# Editing a nanobody against a RelE/ParE family toxin

The surface we are looking at today lies near the N-terminus of a type II toxin-antitoxin RelE/ParE family toxin from Chitinophagaceae, where a strand runs into a pair of helices. Our binder was a nanobody of 118 residues.

Here is the target: MTYIIVYVTTAEKELSKLPENEFIKIQNAINSLSENPFPPGHIKLEGAKEKLYRIRKGNYRIIYSVQKNIITITILKIGHRKDVYRP

And here is the starting nanobody: QVQLVESGGGLVRPGGSLRLSCAASGSISGFFMMGWYRQAPGKQRELVARIASDGDTYYADSVKGRFTISRDNAKNAVYLQMNSLKPEDTAVYYCNALALLGGLYTYWGQGTQVTVSS

The two are predicted to dock like this:
């Protein structure tokens, strides 16, 4: 089952500013989520009202939500590990 | 399916100007991001400029104030106006486009040579 990937405006802007060498890694990670939204190394972020998940790719983290009923993954944040801990 | 075609490269003297154009062919409604990369002999490909569908731009420090990126969303085209060209701008320039439909997809052109020399 292939999930539809959508992006919030913040995540789109973060994508637009990635260094080229990080872009390919992030591209591969996102496209892999469409095939499996819960890959090895994903974690569920506790304390959020909504169910949020995180995967790590190099020095970057991708925060996303999964809505199984509409087969949709929403990419909420893409950031360097130093920046992701602070909103 | 999607092909990016660059044009506008050539030979120019230092201080001169060139305008690069890139148009997408094929059935696609638009790109979230379009941009230009360059690769000089013996060097890695580097980002020159990017422009998002909402008009937000990014420029490498080495080209700020000299290069201007723009896009025409109706034509799925991106342009690079290059002014005050220097010999270090000599490279093959590649058009790049990104689509977000169903994932994250990257498209590249074949490249156009820009040579800045006396």
């Amino acid at each position: 089952m292939t999930y539809i990937i959508v992006y919030v405006t913040t995540a789109e802007k973060e994508l637009s500013k990635l260094p080229e060498n990080e872009f390919i890694k992030i591209q591969n990670a996102i496209n892999s989520l469409s095939e499996n939204p819960f890959p090895p190394g994903h974690i569920k972020l506790e304390g959020a009202k909504e169910k949020l998940y995180r995967i790590r790719k190099g020095n970057y983290r991708i925060i996303y939500s999964v809505q199984k009923n509409i087969i949709t993954i929403t990419i909420l944040k893409i950031g360097h590990r130093k920046d992701v801990y602070r909103p | 399916q999607v092909q990016l075609v660059e044009s506008g490269g050539g030979l120019v003297r230092p201080g001169g100007s060139l305008r690069l154009s890139c148009a997408a062919s094929g059935s696609i409604s638009g790109f979230f991001m379009m941009g230009w990369y360059r690769q000089a002999p013996g060097k890695q490909r580097e980002l020159v400029a990017r422009i998002a569908s909402d008009g937000d731009t990014y420029y490498a420090d080495s080209v700020k104030g000299r290069f201007t990126i723009s896009r025409d969303n109706a034509k799925n085209a991106v342009y690079l106006q290059m002014n005050s060209l220097k010999p270090e701008d000599t490279a093959v320039y590649y058009c790049n486009a990104l689509a977000l439909l169903g994932g994250l997809y990257t498209y590249w052109g074949q490249g156009t040579q820009v040579t800045v020399s006396s």

Every structure and binding effect you will see was computed, and would need confirming at the bench. Numbering is sequential along each chain, with no antibody scheme. In each round, a script made one edit to the baseline, meaning the best design so far.

## Round 1: M33N

We began with M33N in the nanobody's CDR1. The starting design could not be placed reliably on the target, so M33 had no contacts to describe. Predicted binding under M33N was impaired. The variant's placement was also uncertain, leaving no structural explanation.

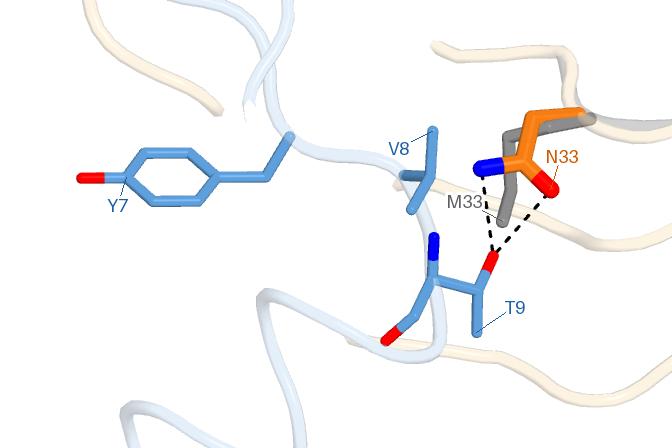
M33N near target Y7, V8 and T9, with the old binder laid onto the new pose, the old side chain gray, the new one orange and target residues blue. In every panel, a dashed line is a polar contact in that particular model; the text goes by what most predictions agree on, which may be fewer bonds.

## Round 2: G103I

Next came G103I in CDR3, where the glycine likewise had no dependable contacts. Once G103I was in the sequence, predicted affinity was far higher, and this became the baseline. The nanobody now had a credible pose, with I103 resting against target N31. A branched side chain probably added buried surface, and may also have stiffened the loop.

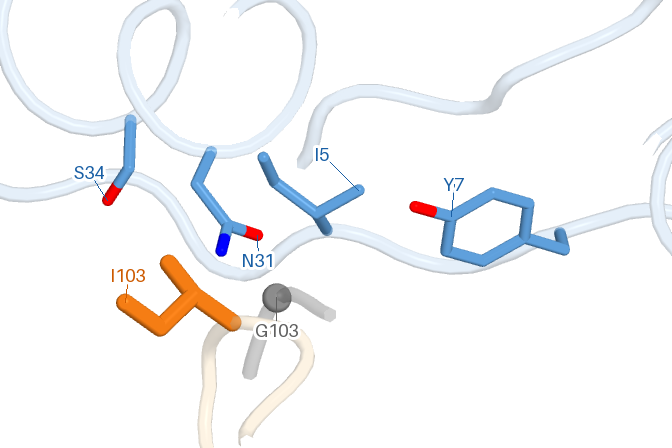
G103I with target I5, Y7, N31 and S34.

## Round 3: R50I

R50I changed a CDR2 arginine that hydrogen-bonded to the backbone of target S16 and L18 and lay against S16 and F23. According to the structural model, R50I greatly decreased binding. No reliable pose remained. Isoleucine has neither arginine's reach nor its side-chain donors, so an anchor was probably lost.

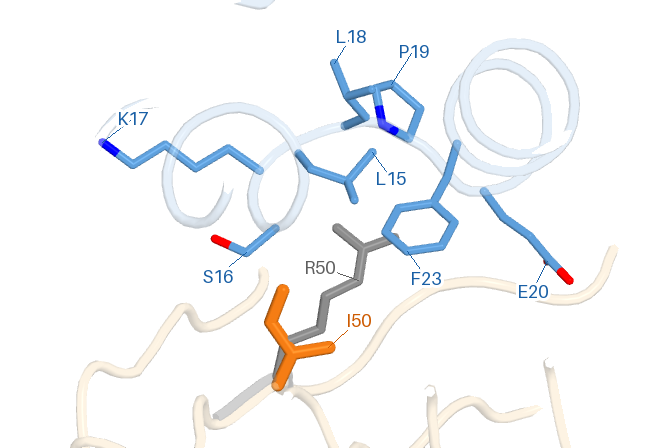
R50I laid onto the earlier design's pose, with target L15 through E20 and F23.

## Round 4: F32K

In CDR1, F32K replaced a ring that sat against target Y7, E12 and L15. What F32K produced was much weaker predicted binding. Again the nanobody could not be placed with confidence. You might expect lysine to suit E12, but this patch seemed to need a broad nonpolar face more than a charge.

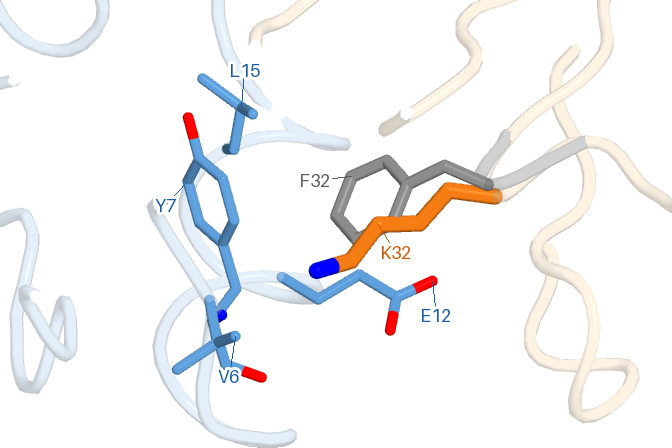
F32K laid onto the earlier design's pose, with target V6, Y7, E12 and L15.

## Round 5: A52L

A52L enlarged a CDR2 alanine that touched only target E12. Modelled binding under A52L was improved, and the edit joined G103I in the baseline. Leucine reached E12, K13 and S16, although the nanobody's R50 lost its bond to the L18 backbone. Even charged residues have nonpolar stems, and covering them probably outweighed that loss.

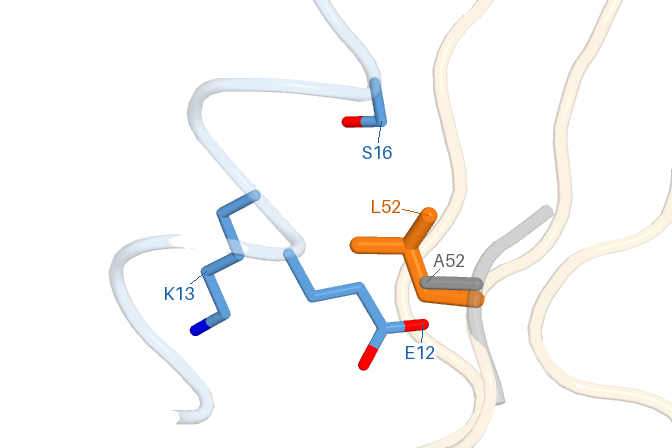
A52L with target E12, K13 and S16.

## Round 6: T106N

Back in CDR3, T106N altered a threonine hydrogen-bonded to target Q27. With T106N in the sequence, expected affinity was far lower. Yet asparagine kept that bond, and target E20 gained a hydrogen bond from the nanobody's Y37 and a salt bridge from its R50. The contacts did not explain the drop.

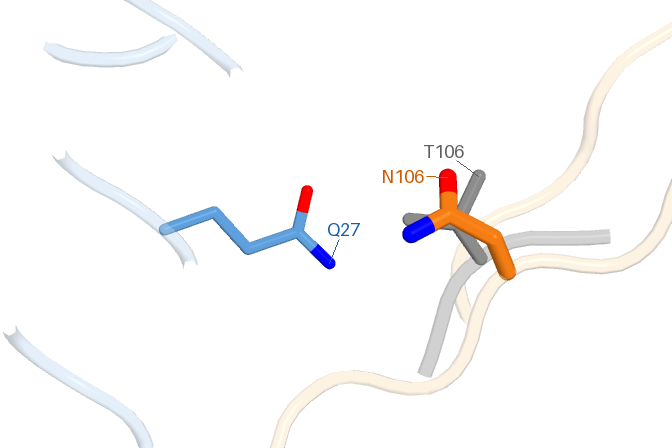
T106N with target Q27.

## Round 7: L100N

L100N put an amide in place of the CDR3 leucine lying against target Y7. In the model, L100N decreased binding. Asparagine traded that packing for a hydrogen bond to the backbone of target I5. Target E20 gained bonds from the nanobody's Y37 and R50 but lost a salt bridge with its R45. The new polar contacts apparently could not replace nonpolar cover on Y7.

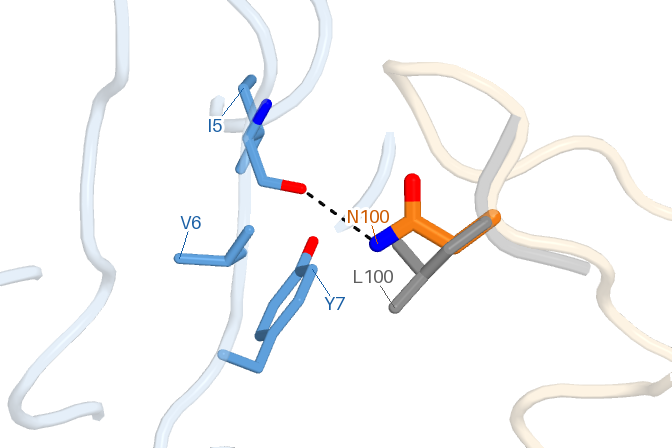
L100N with target I5, V6 and Y7.

## Round 8: L100R

L100R swapped the same leucine, still against target Y7, for arginine. The predicted result was much weaker binding. R100 formed a salt bridge with target E12, and the pose shifted. The nanobody's F32 left Y7 for L15, its L52 came off E12, and its R45 lost E20. One new charge pair seemed a poor exchange for that packing.

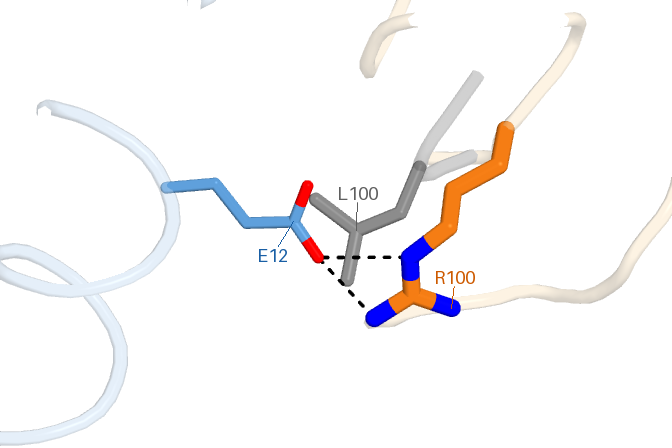
L100R with target E12, the old binder laid onto the new pose.

## Round 9: G102P

G102P changed a CDR3 glycine whose backbone hydrogen-bonded to that of target I5, in the strand. Computed binding under G102P was severely impaired. The bond survived, and proline even added contact with target I4, so the contacts alone gave no reason. Perhaps the loop needed a backbone shape that glycine adopts most easily.

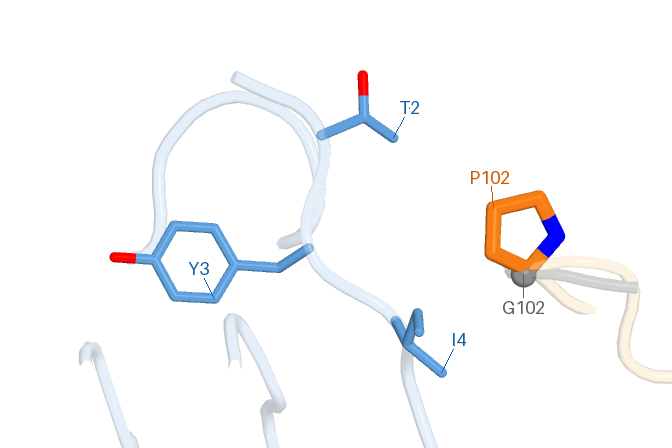
G102P with target T2, Y3 and I4.

## Round 10: L100A

L100A shortened the leucine on target Y7 to a methyl group. Once L100A was in place, predicted affinity was far lower. The pose was no longer dependable. Taken with asparagine and arginine, this suggested that the position needed both bulk and nonpolar character.

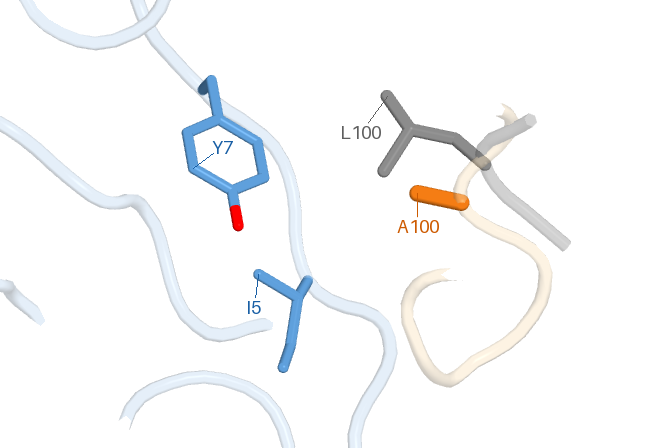
L100A with target I5 and Y7.

## Round 11: G102S

G102S gave a small side chain to the glycine paired with the backbone of target I5. According to the model, G102S decreased binding, though less sharply than proline had. The backbone bond again remained. Both results fitted the idea that this position depended on glycine's flexibility or small size.

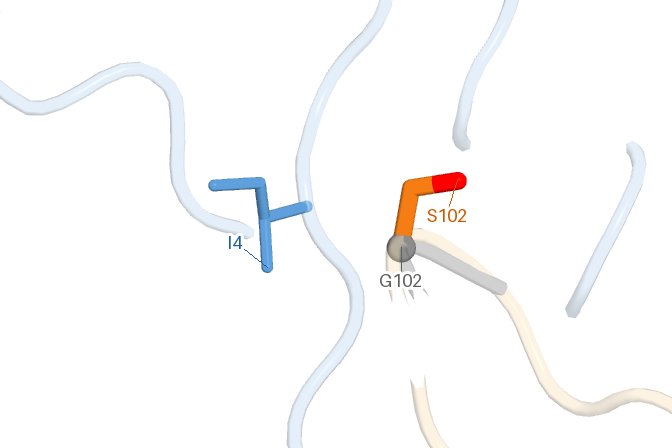
G102S with target I4.

## Round 12: S53K

In CDR2, S53K replaced a serine that hydrogen-bonded to target E12 through both backbone and side chain. What S53K produced was weaker modelled binding. Lysine made a salt bridge with E12 instead, while the nanobody's F32 picked up target L15 and its Y58 picked up S16. Two short hydrogen bonds probably held E12 better than a flexible, exposed charge.

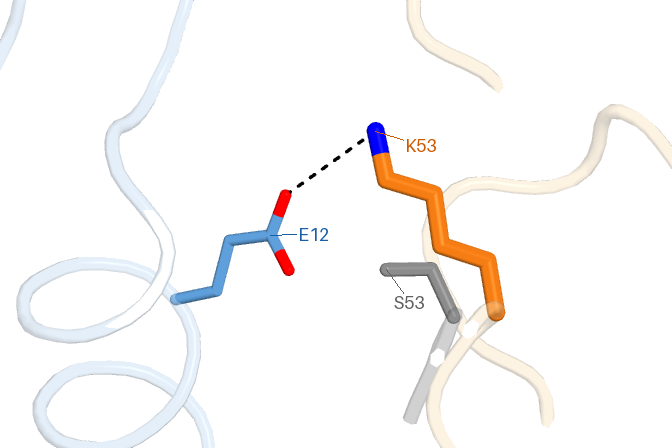
S53K with target E12.

## Round 13: R50S

R50S cut back the arginine that bonded to the backbone of target S16 and rested on S16 and F23. Predicted binding under R50S was badly impaired. As with isoleucine, no trustworthy pose emerged. Serine can donate a hydrogen bond, so polarity alone seemed insufficient without arginine's length.

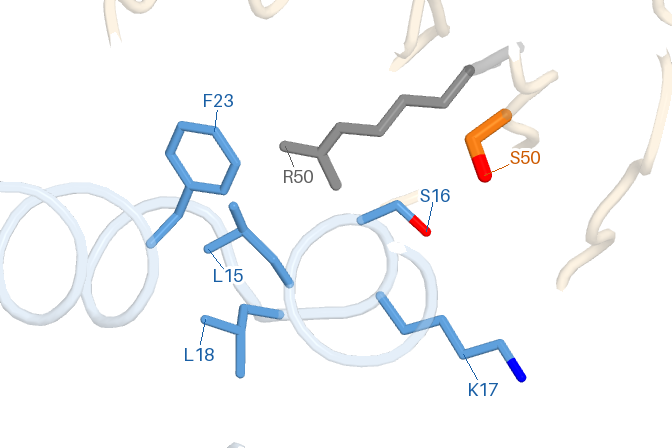
R50S with target L15, S16, K17, L18 and F23.

## Round 14: Y58N

Y58N changed a CDR2 tyrosine that had no consistent contact with the target. With Y58N in the sequence, computed affinity was higher, and the edit entered the baseline alongside G103I and A52L. Asparagine only grazed target S16, too little to explain the gain. Removing a bulky ring may have helped neighbouring residues settle.

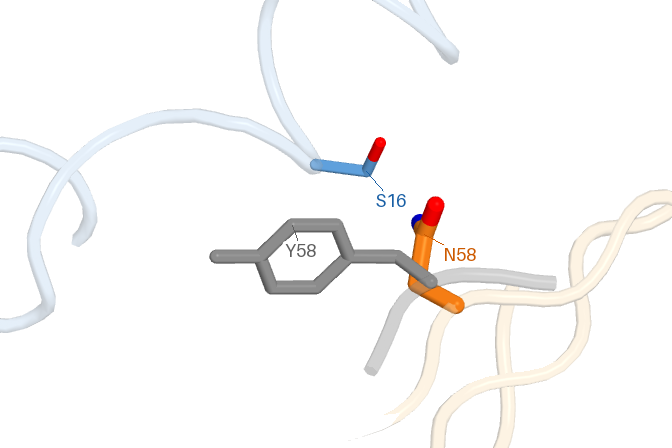
Y58N with target S16.

## Round 15: T106N

T106N came up again on this new baseline, where the threonine still hydrogen-bonded to target Q27. The model indicated that T106N decreased binding, by less than before. Asparagine again kept the bond. Threonine's branched shape, which suits an extended backbone, may have mattered.

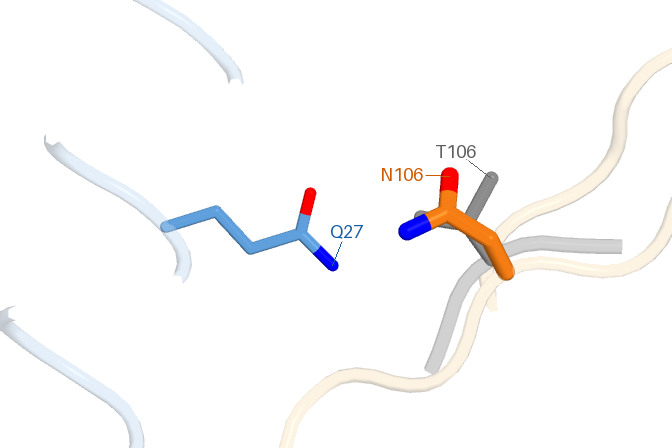
T106N with target Q27.

## Round 16: T106D

T106D placed an aspartate at that same contact with target Q27. What it produced was weaker predicted binding. The hydrogen bond persisted, but the nanobody's L104 lost its packing against target Y7. Since neither replacement broke the Q27 bond, threonine may have been shaping the loop as well.

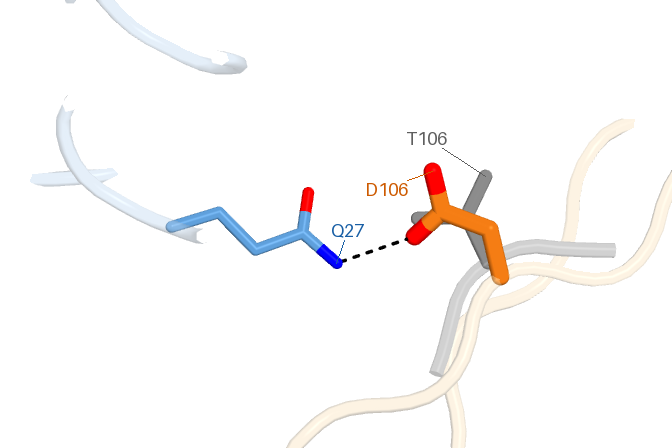
T106D with target Q27.

## The resulting design

The best design carried G103I, A52L and Y58N. It was predicted to bind far better than the start, with a confidently modelled interface.

Here is its sequence: QVQLVESGGGLVRPGGSLRLSCAASGSISGFFMMGWYRQAPGKQRELVARILSDGDTNYADSVKGRFTISRDNAKNAVYLQMNSLKPEDTAVYYCNALALLGILYTYWGQGTQVTVSS

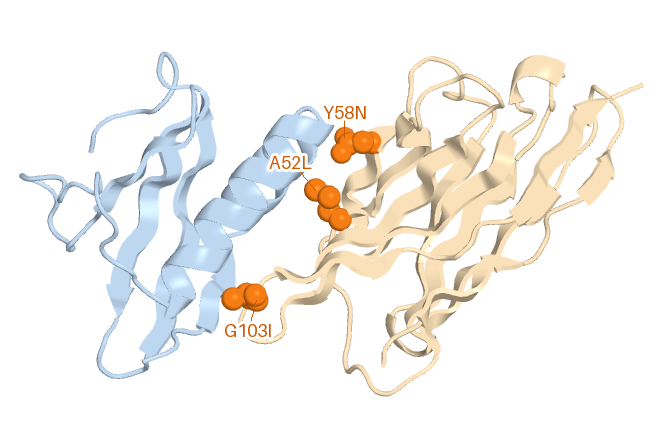
The whole final complex, with the target pale blue, the binder pale orange and side chains that differ from the start as orange spheres.

## What this target wanted

So what should you take away? Around target Y7, the predictions favored large nonpolar side chains, the nanobody's F32 and L100, with its L104 also packing there. Beside them, they favored glycine at 102 against the I5 backbone, isoleucine at 103 on N31, and threonine at 106 bonding to Q27.

Along the helix bearing target E12, K13 and S16, they favored leucine at nanobody position 52 for cover, serine at 53 for its two hydrogen bonds, and arginine at 50 to reach the S16 backbone. Asparagine was preferred to tyrosine at 58, for unclear reasons.

Other contacts completed the modelled interface without being tested in that pose. The nanobody's M33 and L98 lay against target F23, its D54 and D56 formed salt bridges with K13, and its Y37 hydrogen-bonded to E20.

The predictions argued against shortening R50, replacing G102 or T106, and putting small or polar residues over target Y7. They also gave no reward for positive charges near target E12: both new salt bridges there displaced existing contacts and came with weaker predicted binding.